# Replacements in a minibinder for a bacterial DUF3795 protein

The target is a bacterial DUF3795 domain-containing protein, possibly shown here as a single domain. The binder is a helical miniprotein of 87 residues.

Target sequence: MDTGWLAACGLDCGPCEIRLAPADEVAARVVVDWFRSQGWLAEGEGMAQVLDRKMYCTGCLGSRETHWSADCWILTCCVDQRGHDNCAQCERFPCPRLVDWARQNEGYGAALARLQRLHAGSGMPPA

Starting binder: SEEEEFRRLLEEFIKRASRKYGVSEEELREIVKDFLRSGGEDEEAFREALRELSKINFKVAKEFFYFIMELKGEKPDHHYHPYDPYQ

Here is the predicted structure of the unmutated complex.
Amino acid sequence: MDTGWLAACGLDCGPCEIRLAPADEVAARVVVDWFRSQGWLAEGEGMAQVLDRKMYCTGCLGSRETHWSADCWILTCCVDQRGHDNCAQCERFPCPRLVDWARQNEGYGAALARLQRLHAGSGMPPA
Amino acid sequence: SEEEEFRRLLEEFIKRASRKYGVSEEELREIVKDFLRSGGEDEEAFREALRELSKINFKVAKEFFYFIMELKGEKPDHHYHPYDPYQ
């Protein structure tokens, strides 16, 4: 797995259309259609507005101005406060709060599993 | 009442968004007034409010969207984006 687009929480943002849209025309069409269906874009609006209004994501290691969930507690704790790239790099990994978060759905569970594999491969002791 | 509680919660949202993003409270109230008047039940007024908020500041529009979804007990479709845990 390419860790370059791994979120702080372990989600794989490599295939995320919100991240891809500025550079990939297929992803751009997907997000514009979705934003229109949500009411976030008017019928005549498209990628020009997406770019202008920063309706895309540059990942957890990028700018908070272009982050889809800039107020995320995992992002704040992991990246902003502790200076890690993801939670697998934390000496407390896997912390109880992250474990409870991961129980919310299968996707978050898969994110935690990704981080567990990274943590095991790093040689860091378990918390 | 439910209507009074909805007005109170929406007013709290307006104040929070204004402080956080620097958007005028008066402008925010004007944009959401038809939706508020409907007691949060008019989908077209909701869509119009979202459209106008998106033009002003998309982060406000997105927070408004999730705020209303949470009040209605609905989960946003996160097929296309990471779902942010609520804090």

The target's site includes a helix carrying W34 to Q38, the following loop with G39, W40 and A42, and a loop holding W68 and D71. R53 and M55 also contribute, as does a patch around C16 and I18. The binder approaches mainly with helices 3 and 4 and its C-terminal loop.

All structures and binding changes here are computed, not measured. Each design is built on and compared with the baseline, the best binder so far, and its replacements are carried forward only where stated.

## Design 1: Y80F

Y80, in the binder's C-terminal loop, rests against target W34. The computed result for Y80F is weaker binding. The binder repositions, F80 only grazes target H67 and W68, and binder P85 takes over at W34. Binder S54 also loses its hydrogen bond to target R53. The hydroxyl may help position the loop in this arrangement.

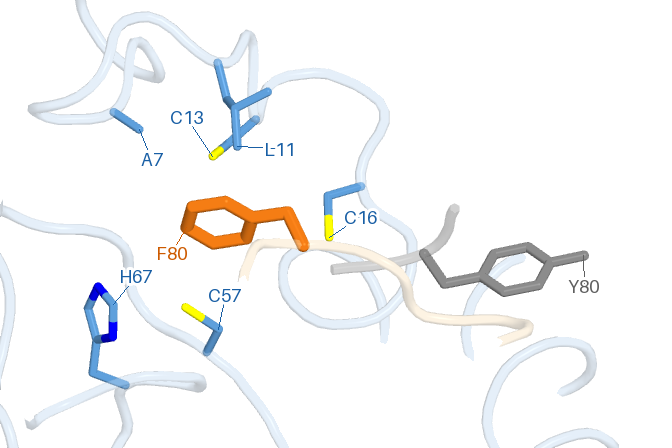
Y80F near target L11, C13, C16 and H67, with the old binder laid onto the new pose, the old side chain gray, the new one orange and target residues blue. Here and below, any dashes link polar atoms that lie close in one sampled model; the text goes by what most predictions agree on, which may be fewer bonds.

## Design 2: K20R + Y80F

Binder K20, on helix 1, forms a salt bridge with target D71, while binder Y80 touches target W34. With K20R + Y80F, predicted binding goes down. R20 keeps the bridge, but F80 finds no lasting partner, and binder S54 again loses target R53. The pattern resembles Y80F alone, leaving the arginine's share unclear.

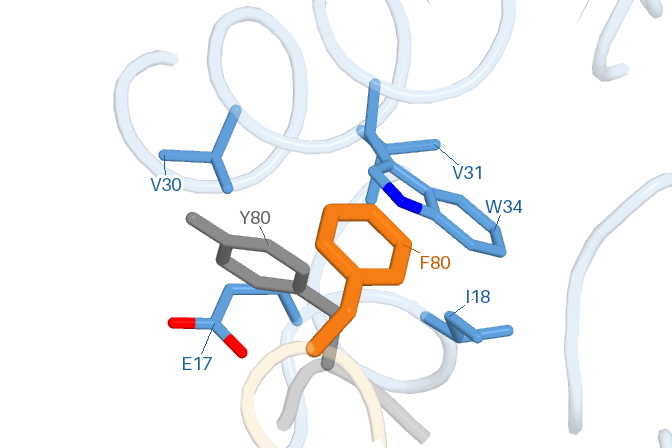
Y80F beside target E17, I18, V30 and W34.

## Design 3: F65M + Y66E

On binder helix 4, F65 lies against target W40 and Y66 just brushes it. In the model, F65M + Y66E seems to hurt binding badly. M65 still meets W40, E66 has no stable contact, and the binder moves, breaking the bond from its S54 to target R53. Removing both rings and adding an acid may leave the target's tryptophan poorly covered.

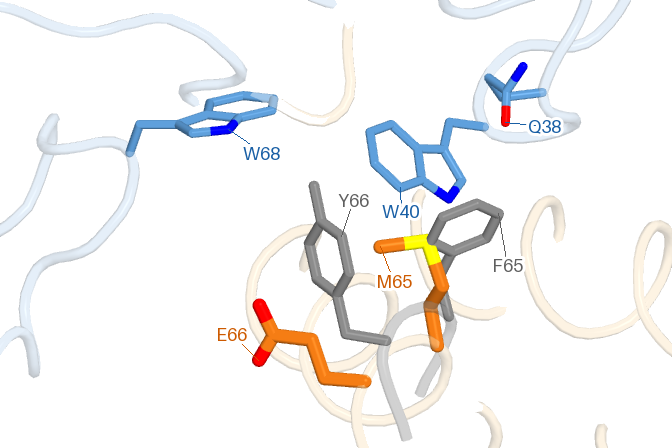
F65M + Y66E with target Q38, W40 and W68.

## Design 4: K20R

Binder K20 pairs with the carboxylate of target D71. After K20R alone, predicted affinity is lower. The salt bridge survives, but the binder shifts, and its K59 trades a hydrogen bond to the backbone of target E65 for one to H67. Arginine's broader head may need a different geometry to make the same pairing.

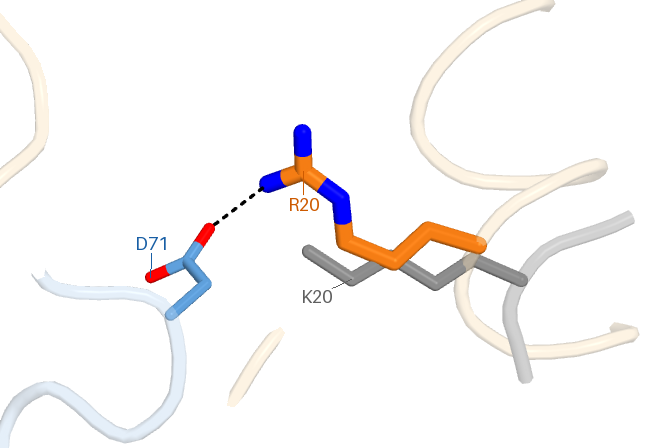
K20R and target D71.

## Design 5: Y21F + R51Y

Binder Y21, on helix 1, has no regular target contact, and R51, on helix 3, leans on target A42. Y21F + R51Y is computed to bind much more weakly. F21 stays out of the interface, while Y51 touches target L41, A42 and E45 and hydrogen-bonds to E45. However, binder S54 and K59 lose their bonds to target R53 and E65. The ring may gain local contacts at its neighbours' expense, though Y21F could also contribute.

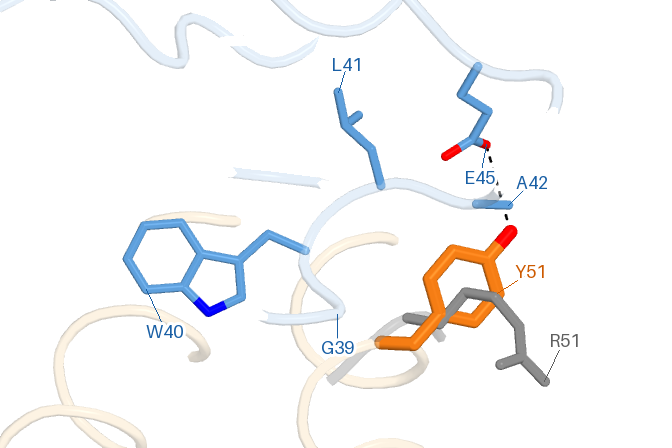
R51Y with target L41, A42 and E45.

## Design 6: K62R + Q87S

Binder K62, on helix 4, lies against target W40 and W68 and hydrogen-bonds to the W68 backbone. The binder's terminal Q87 grazes target W73. Modelled binding drops with K62R + Q87S. R62 reproduces the lysine's contacts, S87 has no steady partner, and a shift brings binder H79 against target W34. These contacts do not explain the loss.

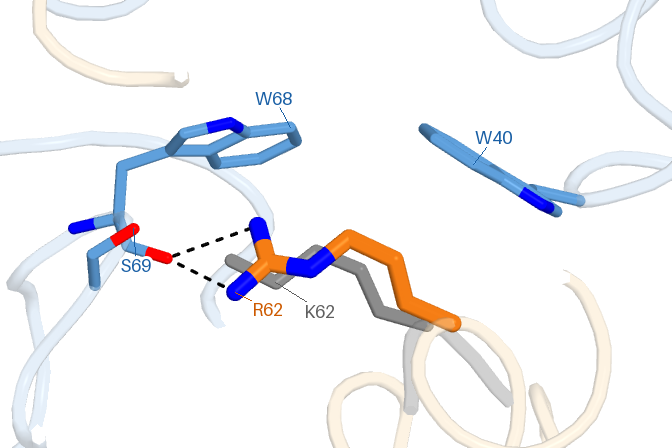
K62R with target W40, W68 and S69.

## Design 7: K62Y + F65M

Binder K62 spans target W40 and W68, and binder F65 also meets W40. K62Y + F65M appears very damaging to predicted binding. The model cannot place the binder with confidence, so no new contacts can be read. A rigid tyrosine may fit poorly where a flexible lysine reaches both tryptophans, but F65M, also present in design 3, is equally suspect.

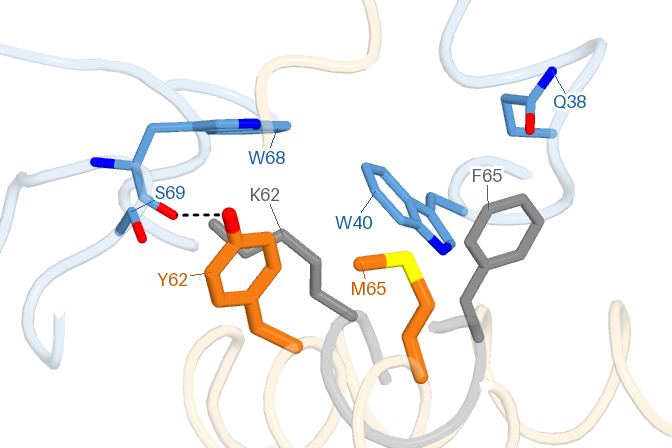
K62Y + F65M with target Q38, W40 and W68.

## Design 8: R51N

Binder R51 rests on target A42. After R51N, predicted affinity is much higher. N51 still touches A42, and the binder resettles: its R47 bonds to the backbone of target R36, its L50 moves from target W40 to G39, and its Y66 closes on W40. A short side chain probably lets helix 3 sit better against this loop than arginine or tyrosine does. R51N enters the baseline.

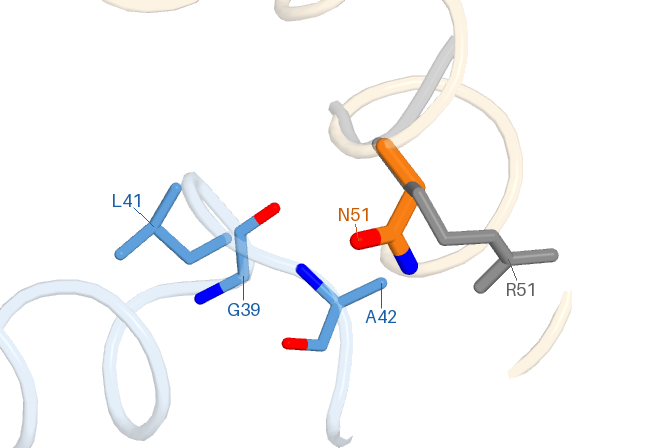
R51N with target G39, L41 and A42.

## Design 9: K20R + P85V

Binder K20 bridges to target D71, and P85, in the binder's terminal loop, skims target S69. The calculation for K20R + P85V gives weaker binding. R20 holds the bridge, V85 has no lasting contact, and the binder shifts. K20R was unfavourable alone and may account for this, although losing proline could also loosen the loop.

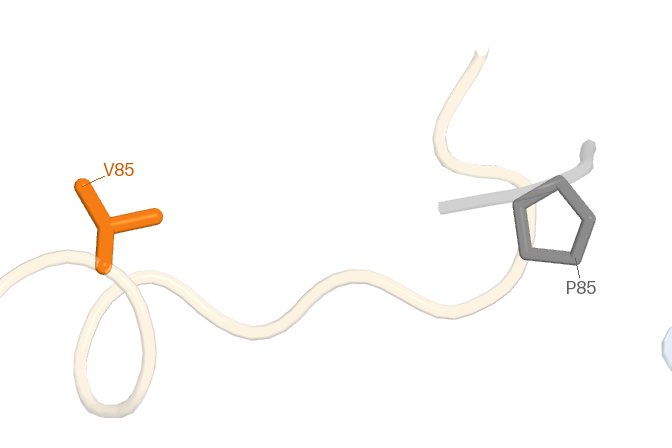
P85V, with the old binder laid onto the new pose and no target residue near enough to draw.

## Design 10: Y80F

In the current baseline, binder Y80 lies against target D12 and C16. With Y80F, predicted binding stays about level. F80 settles among target E17, I18, V30 and W34, a largely nonpolar patch suited to a phenyl ring, and binder K59 bonds to the target H67 backbone. Since the same replacement was unfavourable in design 1, the hydroxyl's value seems to depend on how the binder sits. Y80 stays.

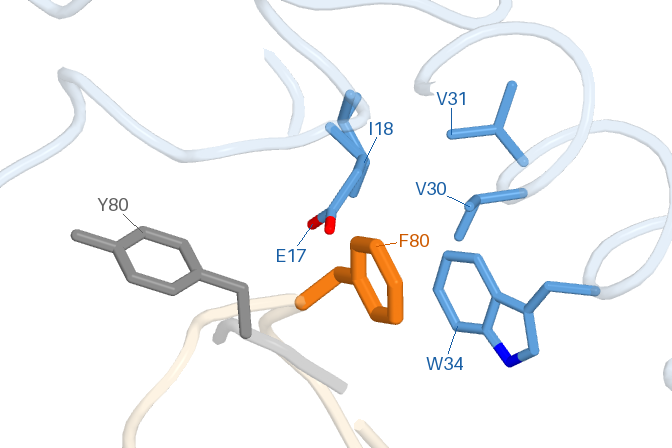
Y80F with target E17, I18, V30 and W34, the old binder laid onto the new pose.

## Design 11: S54A

Binder S54, on helix 3, touches target W40 and hydrogen-bonds to its backbone and to target R53. S54A seems to hurt modelled binding severely. A54 only grazes those residues, and binder Y66 comes away from W40. Alanine differs only by the missing hydroxyl, so that group's hydrogen bonds likely anchor this part of the interface.

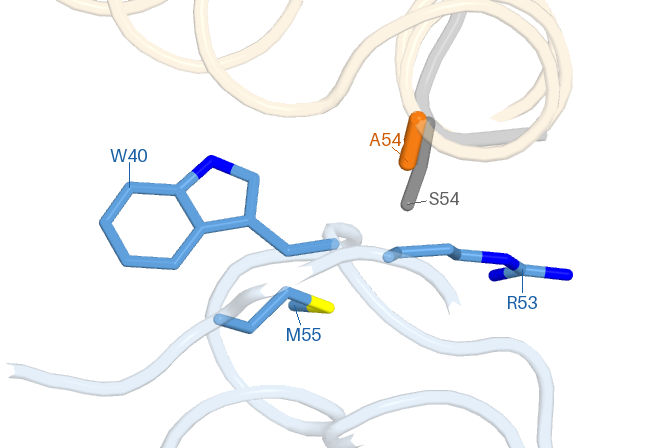
S54A with target W40, R53 and M55.

## Design 12: F65R + H79R

Binder F65 contacts target Q38 and W40, whereas H79, in the binder's terminal loop, has no consistent partner. After F65R + H79R, predicted affinity is higher. R65 keeps those contacts and hydrogen-bonds to the side chain and backbone of Q38, while R79 remains unengaged. The backbone of binder A61 gains a bond to target W40, and binder Y80 reaches target I18. The contacts point to R65, whose long stem can cover tryptophan while its tip donates hydrogen bonds. Both replacements join the baseline.

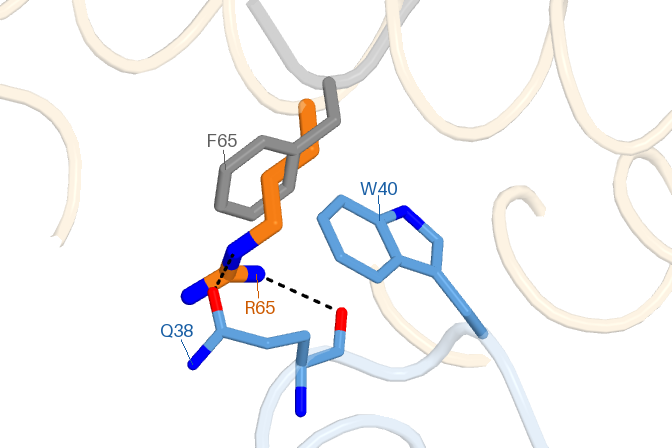
F65R with target Q38 and W40.

## Design 13: A61W

Binder A61, on helix 4, hydrogen-bonds to target W40 through its backbone. Computed binding for A61W is far weaker. No reliable complex emerges. Where the main chain comes this close to the target, there is probably no room for an indole ring.

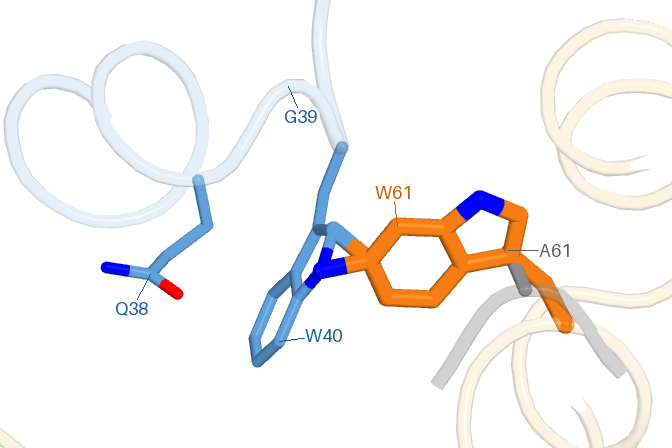
A61W with target Q38, G39 and W40.

## Design 14: S54Q + R79M

Binder S54 bonds to target W40 and R53, and binder R79 has no steady contact. Predicted binding falls steeply with S54Q + R79M. The binder's placement becomes too uncertain to assign contacts. Glutamine is polar but probably too long for serine's place. Together with S54A, this suggests the position needs a small hydrogen-bonding group, though R79M is not separately tested.

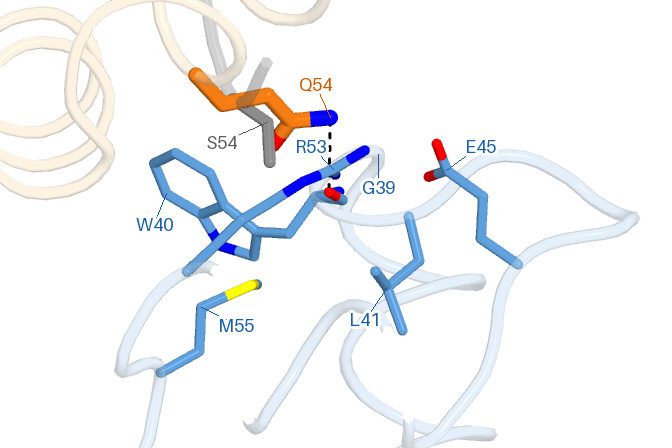
S54Q with target W40, L41, R53 and M55.

## Design 15: K62E + Y80H

Binder K62 contacts target W40 and W68, and binder Y80 now lies on target E17, I18 and W34. K62E + Y80H seems to hurt predicted binding. E62 still touches both tryptophans and hydrogen-bonds to W68, but no longer to its backbone. H80 moves to target C16. Either the charge reversal or the smaller, more polar ring could be responsible.

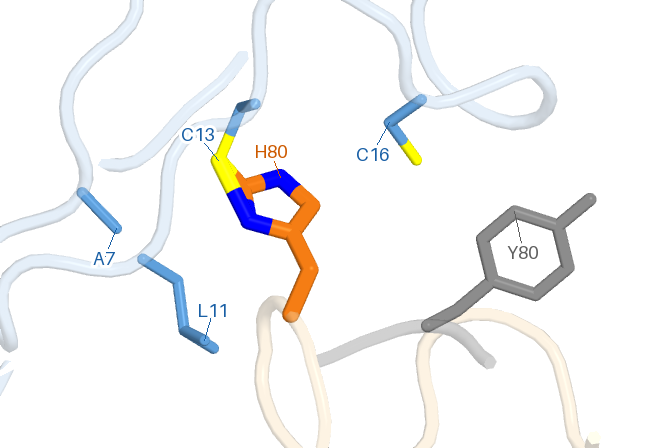
Y80H near target L11, C13 and C16, with the old binder laid onto the new pose.

## Design 16: R79H + D84H

In the binder's terminal loop, R79 lacks a regular partner and the D84 backbone bonds to target Y108. After R79H + D84H, modelled affinity is about the same. Neither histidine holds a contact, and binder Y80 leaves target I18, while binder N51 and K55 touch target A42 and R53. Both positions appear tolerant, suggesting that H79R added little in design 12.

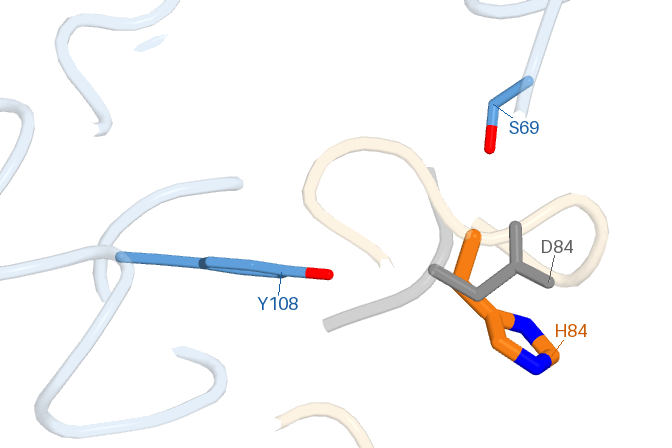
D84H with target S69 and Y108.

## Design 17: R65F

Binder R65 hydrogen-bonds to target Q38 and lies along target W40. The computed result for R65F is weaker binding. F65 touches only W40, the Q38 bonds vanish, and so does the bond from binder A61 to W40. This reversal isolates position 65 and supports crediting its arginine in design 12, probably because a phenyl ring offers no hydrogen-bond donors.

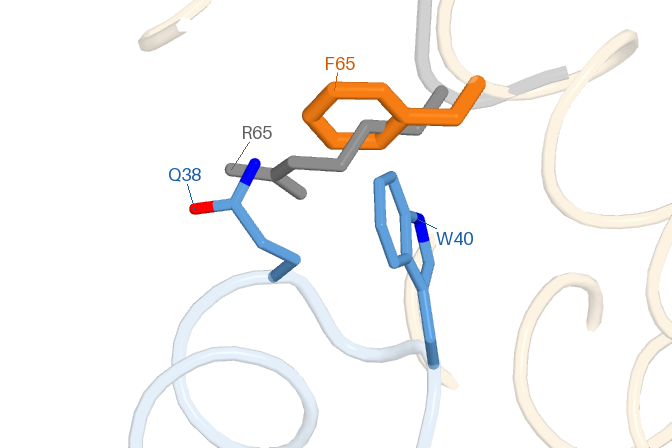
R65F with target Q38 and W40.

## Design 18: F58Y + R79K

Binder F58, on helix 4, nestles against target W40, M55 and W68, while binder R79 holds no contact. With F58Y + R79K, predicted binding hardly moves. Y58 keeps W40 and M55 but loses W68, and K79 merely brushes target E17 and V30. Retaining an aromatic ring seems sufficient here. The baseline is unchanged.

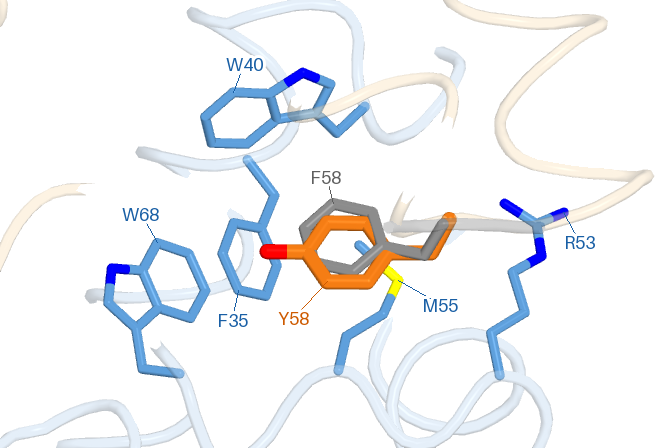
F58Y with target W40, M55 and W68.

## Design 19: R65Q + D77L

Binder R65 engages target Q38 and W40, and D77, in the binder's terminal loop, has no stable contact. R65Q + D77L seems to cost a great deal of predicted binding. Q65 hydrogen-bonds to Q38 and W40 but misses the Q38 backbone, and L77 finds no partner. Binder A61 and Y66 lose W40, and binder Y80 loses target I18. Glutamine may be too short to stand in for arginine, though D77L could also disturb the loop.

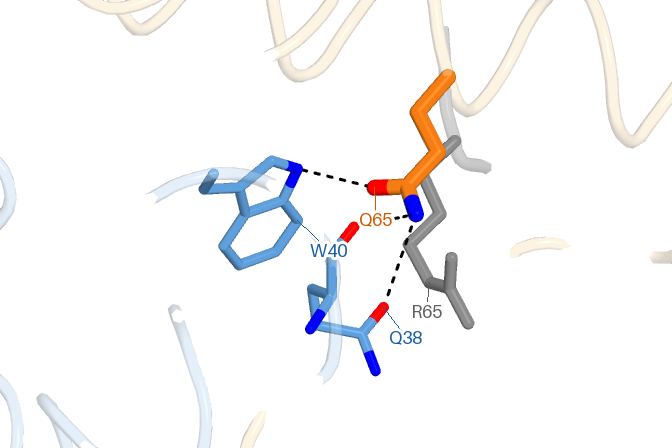
R65Q with target Q38 and W40.

## The best design and the target's preferences

The best binder is design 12, carrying R51N + F65R + H79R. It has a confidently modelled interface and is predicted to bind much better than the starting sequence.

Final binder: SEEEEFRRLLEEFIKRASRKYGVSEEELREIVKDFLRSGGEDEEAFREALNELSKINFKVAKEFRYFIMELKGEKPDHRYHPYDPYQ

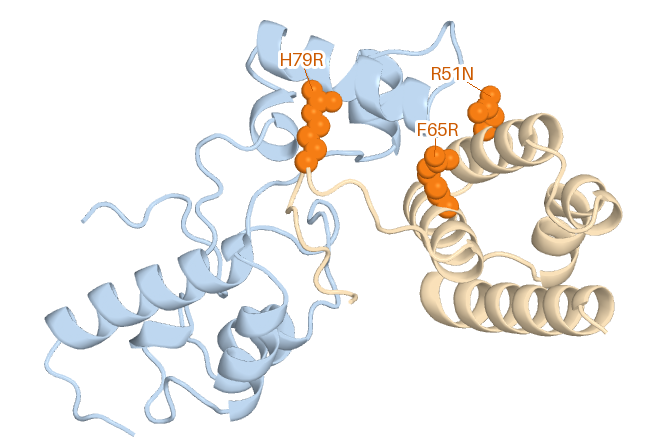
The whole final complex, with the target pale blue, the binder pale orange and side chains that differ from the start as orange spheres.

The predictions favor an interface built around target W40, surrounded by binder S54, F58, A61, K62, R65 and Y66. On helix 3, they favor a short asparagine at 51, beside target G39, and serine at 54 to bond with target W40 and R53. On helix 4, they favor an aromatic ring at 58, a small residue at 61, and arginine at 65 to cover W40 while bonding to target Q38. Lysine fares best at 20, opposite target D71, and at 62, although 62 is only changed in pairs. In the binder's terminal loop, nothing tried beats tyrosine at 80, while 79 and 84 look permissive.

The predictions argue against bulk at binder positions 51, 54 and 61, against removing the hydroxyl at 54, and against assuming that arginine can replace lysine. Extra contacts at one position offer little when they displace the hydrogen bonds around the target's W40 loop.